Biochemist: The nanobody covers a surface made mostly of strands, with some adjoining loops, on a cupin from Acetobacteraceae. Numbering is sequential along each chain, not an antibody scheme.

The target sequence is: MTSKTTATHHTVIDRAELRVTEWRLEPAAATGHHRHDFDYLVVPLTTGVLRAVAANGTTETPLTPGKPYFRKAGVEHDVINAGAAPLAFLEIELKDRPG

The starting binder is: QVQLVESGGGLVQPGGRLRLSCAASGFSVRTYSMQWYRQSPGTERELVAAILAFLNFTDYGDSVKGRFTISRDNAKTTVYLEMNSLKPEDTATYYCSAHVGGEDYWGRGTQVTVSS

Predicted starting complex, target first:
């Protein structure tokens, strides 16, 4: 019997300025529905394809090491490994900076 | 089998230096983020240094920034902590750690004592 696989994650850095979380997804694994409270960068560690399922539609983003991308706070989606190989990326959330 | 073994601790005078090693087996130190923590009796473990998977991006606890350097040698499957300008408040058991396959792994620790 095939069960849904949940992505694994580990917060490596959690400071006032930023939080870095390491995500790993087996094929078809999903993060689960979530909303981003901070602007964030995705830093691909492996080659692959992420599928983001949101209320306003579904998009696919290629992950290529060396090609990070930026997203604004407020994104709300479920993210799935749409590829055939395990993938990994870093998620770097940019928090408010104290003055 | 994932295993982490720290070494290189010891007794050193204030202002001295030490290099800790974390020998890793059962996973790649290149492809997983690695962290050093420390703990003194009666306190919670505190993050000392981190190095991100695949990258040489590092971060440090405020109290050690500028004095400690984390690095890794992928060929030796080892992570290092270079500790300079050591102070009595750096006295603690130092642990390396990794999160592999959804689980946290820790070494047994190595003692660092900074005393006159």

How do they meet?

Structural biologist: All the structures and binding outcomes we discuss are computed, not measured. The binder's CDR1 faces the target's polar H10, E22 and R24, with CDR3 also reaching H10. CDR2 covers hydrophobic target residues V12, I13, V20, L45 and L90, and forms a salt bridge to R15.

Biochemist: What does F54L do in the binder's CDR2?

Structural biologist: It gives a predicted gain and becomes the current lead. Leucine rests against target L45, as phenylalanine does, and binder A53 now reaches L45 too. The smaller side chain may let the loop settle closer.

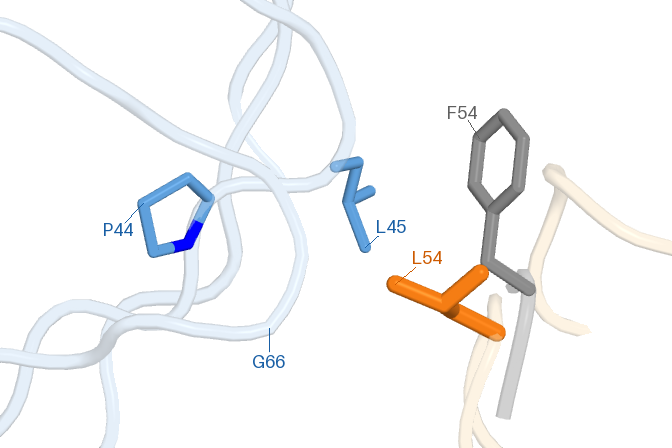
F54L beside target P44, L45 and G66, with the old side chain gray, the new one orange and target residues blue. Throughout, dashed lines are the polar contacts of just the one model drawn; the text goes by what most predictions agree on, which may be fewer bonds.

Biochemist: And adding Y32L+L52I?

Structural biologist: That brings a large predicted loss. In the current lead, Y32 of CDR1 lies against target R24, and L52 of CDR2 nestles among target V12, I13, V20 and L90. The variant cannot be placed reliably. Losing the ring or moving the branch point could spoil the fit, but the effects are not separated.

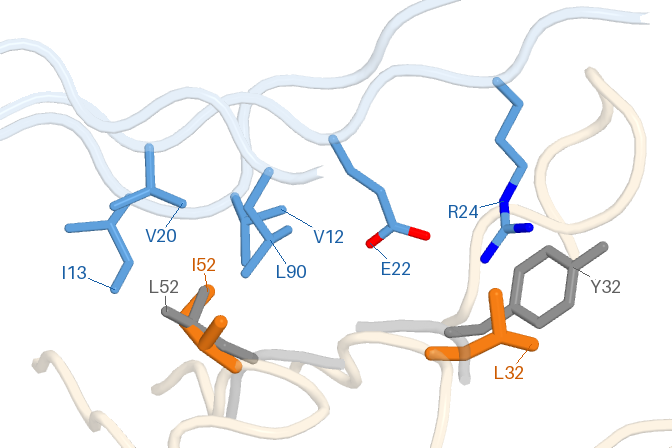
Y32L+L52I with target V12, I13, V20, R24 and L90.

Biochemist: What about T31H+G102I?

Structural biologist: The predicted effect is strongly negative, and no dependable binding arrangement emerges. Before the change, T31 in CDR1 makes a backbone hydrogen bond to target R24, while G102 in CDR3 grazes target T8. This pair alone cannot show which matters.

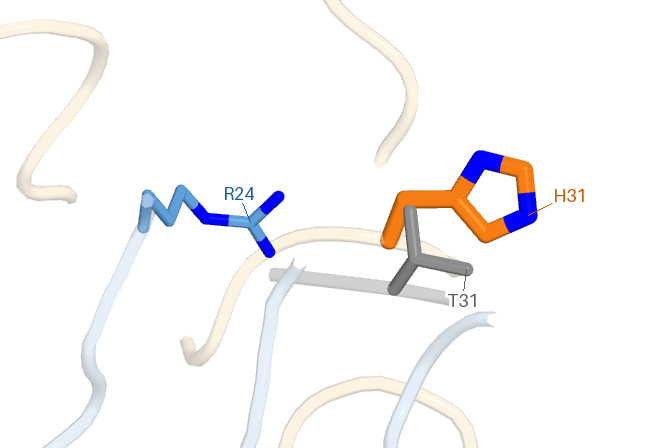
T31H beside target R24.

Biochemist: How does S33M fare in CDR1?

Structural biologist: It is a far poorer predicted binder. Serine sits against target V12 and hydrogen-bonds to E22 through both backbone and side chain. The variant's placement is uncertain, but methionine lacks the hydroxyl and is probably too bulky.

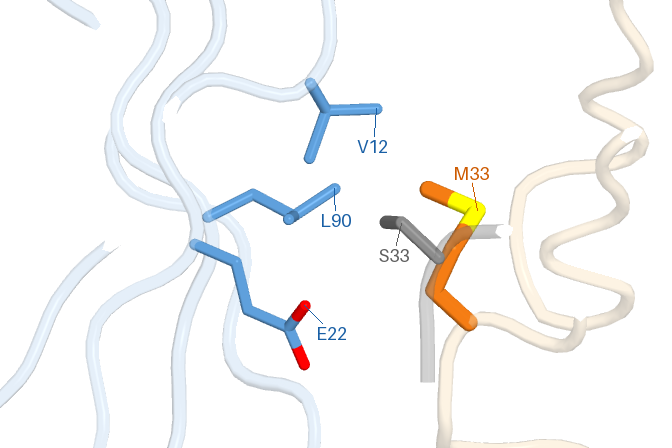
S33M with target V12, E22 and L90.

Biochemist: And G102I by itself?

Structural biologist: It is predicted to be highly deleterious, so it could account for the earlier loss with T31H. No convincing complex results. Since glycine only brushes target T8, its value may lie in its small size or backbone freedom.

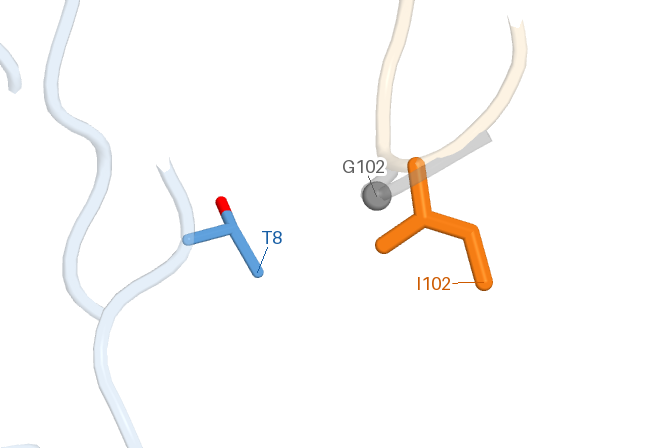
G102I beside target T8.

Biochemist: What happens with F57W+G102N?

Structural biologist: There is a large predicted loss, with no reliable placement. In the current lead, F57 of CDR2 leans on target I13. Tryptophan might crowd that spot, though replacing the glycine near target T8 could be enough.

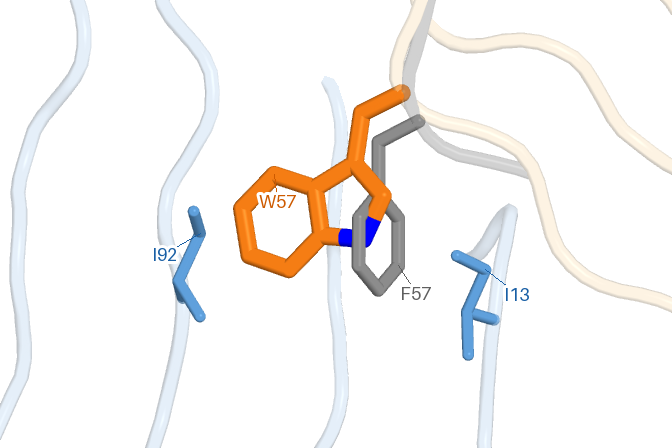
F57W with target I13 and I92.

Biochemist: What about S33T?

Structural biologist: Its predicted effect is strongly negative. Threonine keeps serine's contacts with target V12 and E22, and binder H99 gains a hydrogen bond to target H10. However, binder Q35 and L52 lose their packing against V12, and binder L55 leaves target L90. Even an extra methyl group seems to disturb the surrounding fit.

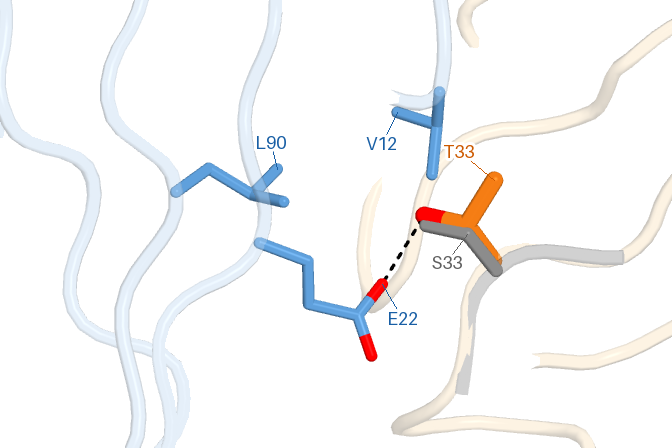
S33T with target V12, E22 and L90.

Biochemist: And A53S in CDR2?

Structural biologist: That makes a much poorer predicted binder, with no clear position on the target. Alanine touches target L45, and a hydroxyl may be costly to bury against that hydrophobic side chain.

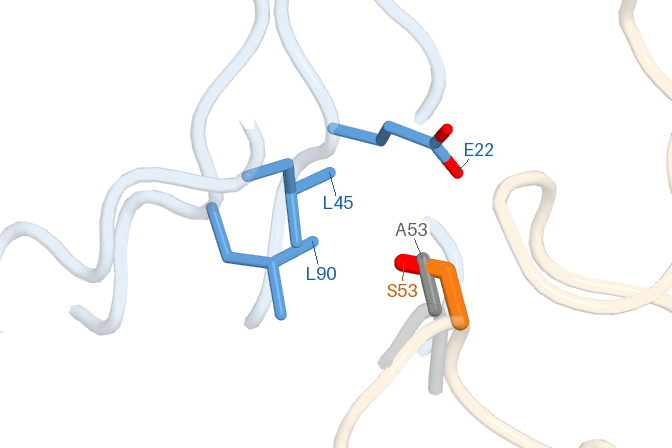
A53S with target E22, L45 and L90.

Biochemist: How about Q35W+L52K?

Structural biologist: The pair is predicted to be severely deleterious. Q35 in CDR1 normally hydrogen-bonds to target H10 and the V12 backbone. Tryptophan probably cannot reproduce that, while lysine brings charge to the hydrophobic patch beneath binder L52. Either could be responsible, and the variant's geometry is unresolved.

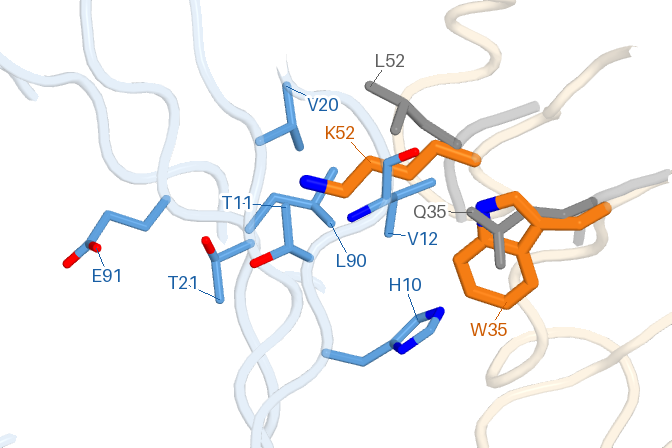
Q35W+L52K laid onto the earlier design's pose, with target H10, V12, V20 and L90.

Biochemist: What does T31D+Y32H+H99F+D104Q do?

Structural biologist: It produces a predicted loss. Binder D31 and H32 keep the contacts with target R24. In CDR3, F99 still meets target H10, but Q104 gives up aspartate's glancing contact there. Binder Q35 also loses its hydrogen bond to H10, and L55 its contact with target L90. No single change can be blamed.

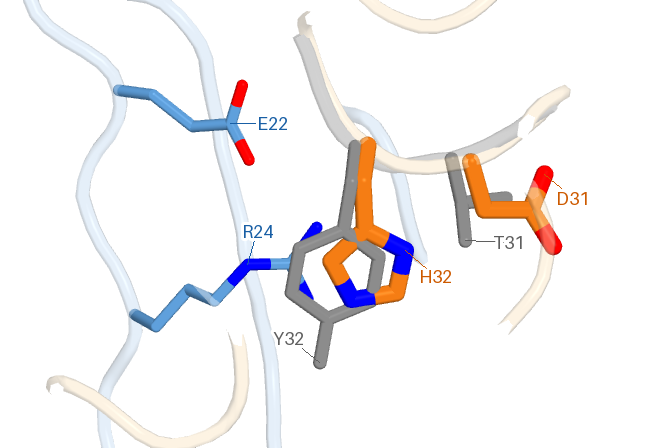
T31D+Y32H with target E22 and R24.

Biochemist: And L55F in CDR2?

Structural biologist: It is predicted to be about neutral, so the current lead still carries only F54L. The side chain trades target L90 for V43 and L45, while binder F57 and D59 lose packing against target I13 and R15, respectively. The new contacts may just offset those lost.

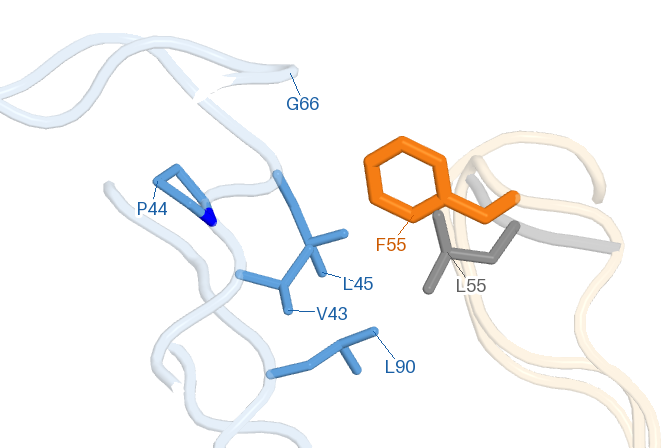
L55F with target V43, L45 and L90.

Biochemist: What about T31D+D59Y?

Structural biologist: The predicted effect is negative. D31 preserves the backbone bond to target R24, but Y59 in CDR2 replaces the salt bridge to target R15 with a hydrogen bond. Binder L52 and F57 also leave target I13, and L55 shifts from target L90 to L45. Losing the charge pair plausibly hurts, though T31D may contribute.

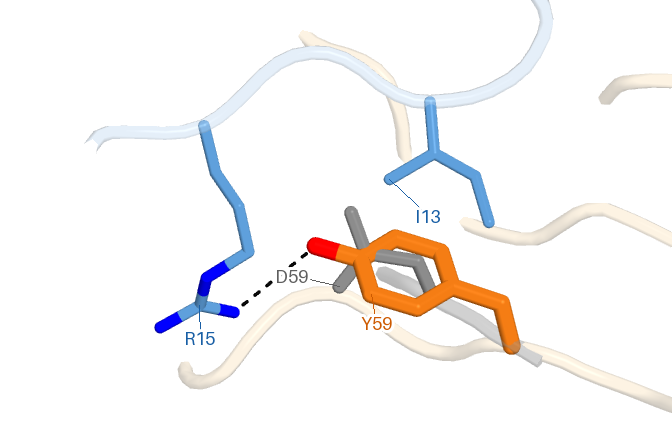
D59Y with target I13 and R15.

Biochemist: And D59T alone?

Structural biologist: It causes a large predicted loss and leaves the binding mode uncertain. Aspartate lies against target I13 and R15 and pairs with the arginine's charge. Neither threonine nor tyrosine can make that salt bridge, which suggests the carboxylate matters.

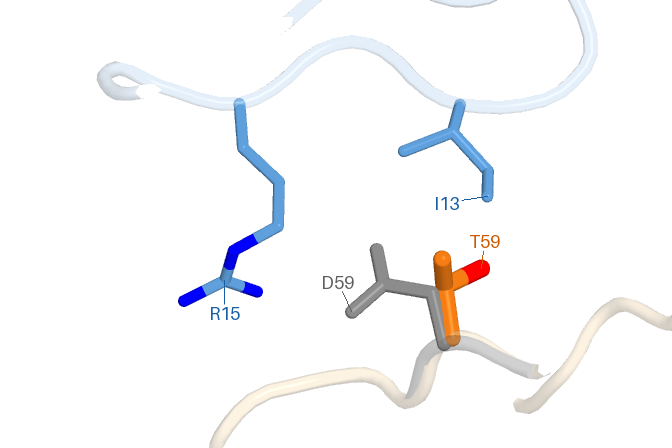
D59T laid onto the earlier design's pose, with target I13 and R15.

Biochemist: How does T31Y+L55I fare?

Structural biologist: This design is a better predicted binder and becomes the current lead, retaining F54L. Y31 keeps the backbone bond to target R24, and I55 still rests on target L90. These unchanged contacts neither explain the gain nor show which change supplies it.

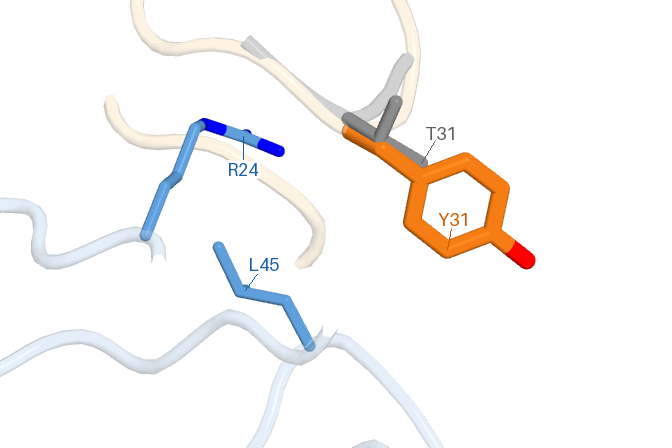
T31Y with target R24 and L45.

Biochemist: What does Y32H do on that background?

Structural biologist: It is predicted to be deleterious and is not kept. Histidine lies against target R24 just as tyrosine does, so the contacts offer no clear reason.

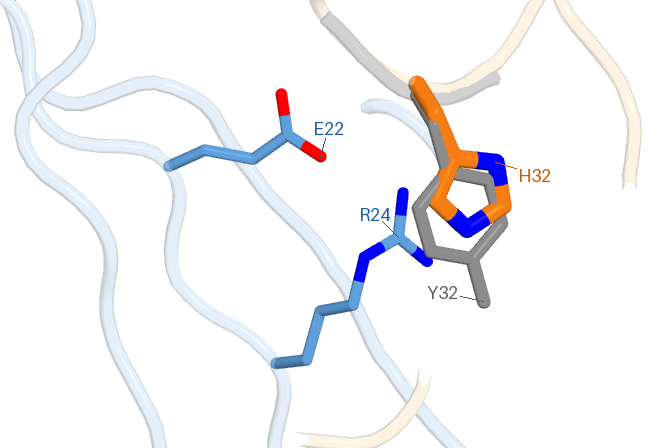
Y32H with target E22 and R24.

Biochemist: And R30E+Y32H+H99F+E103K?

Structural biologist: Together they give a predicted gain, and all join the current lead. H32 now hydrogen-bonds to target R24 as well as touching it. Where H99 meets target H10, F99 spreads across T8, H9, H10, E22 and R24, and binder D104 gains a hydrogen bond to H10. Binder positions 30 in CDR1 and 103 in CDR3 have no lasting target contact before or after. The broader packing may help, but Y32H and H99F also occur together in a losing design, so context seems important.

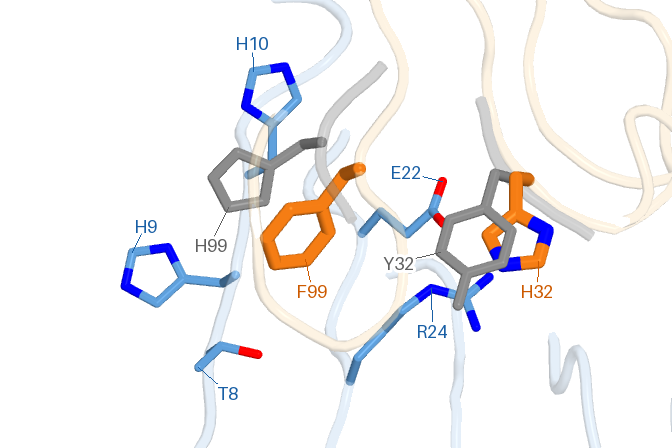
Y32H+H99F with target T8, H9, H10, E22 and R24.

Biochemist: What about S33R+F57Q?

Structural biologist: The predicted loss is large, with no trustworthy complex. Arginine could in principle pair with target E22, but probably overfills serine's space. Glutamine also removes the ring that meets target I13, so either change may contribute.

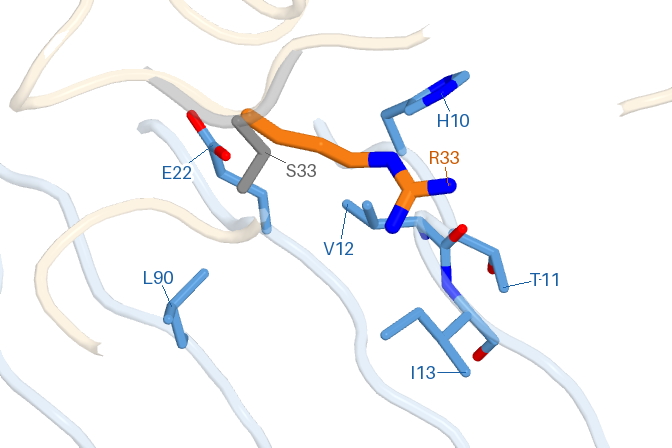
S33R laid onto the earlier design's pose, with target H10, V12, E22 and L90.

Biochemist: Which design is best overall?

Structural biologist: The one carrying R30E+T31Y+Y32H+F54L+L55I+H99F+E103K. It is a far better predicted binder than the start, with a confidently modelled interface.

Its sequence is: QVQLVESGGGLVQPGGRLRLSCAASGFSVEYHSMQWYRQSPGTERELVAAILALINFTDYGDSVKGRFTISRDNAKTTVYLEMNSLKPEDTATYYCSAFVGGKDYWGRGTQVTVSS

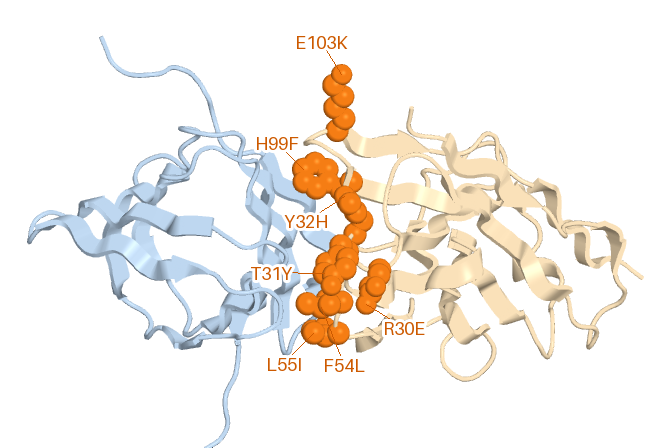
The whole final complex, with the target pale blue, the binder pale orange and side chains that differ from the start as orange spheres.

Biochemist: So what does this target want from a binder?

Structural biologist: The predictions favor closely fitted polar residues: small S33 against target E22, Q35 bonding to target H10 and V12, and acidic D59 opposite target R15. The binder's framework K65 also lies near R15, a possible repulsion that remains untested.

On the hydrophobic surface, they favor binder L52 among target V12, I13, V20 and L90, A53 and L54 against target L45, I55 on target L90, and F57 on target I13. Around target H10 and R24, binder Y31, H32 and F99 are favored within their combinations, with D104 bonding to H10.

They disfavor enlarging binder S33, making A53 polar, removing D59's charge, or replacing G102, even though that glycine hardly meets the target.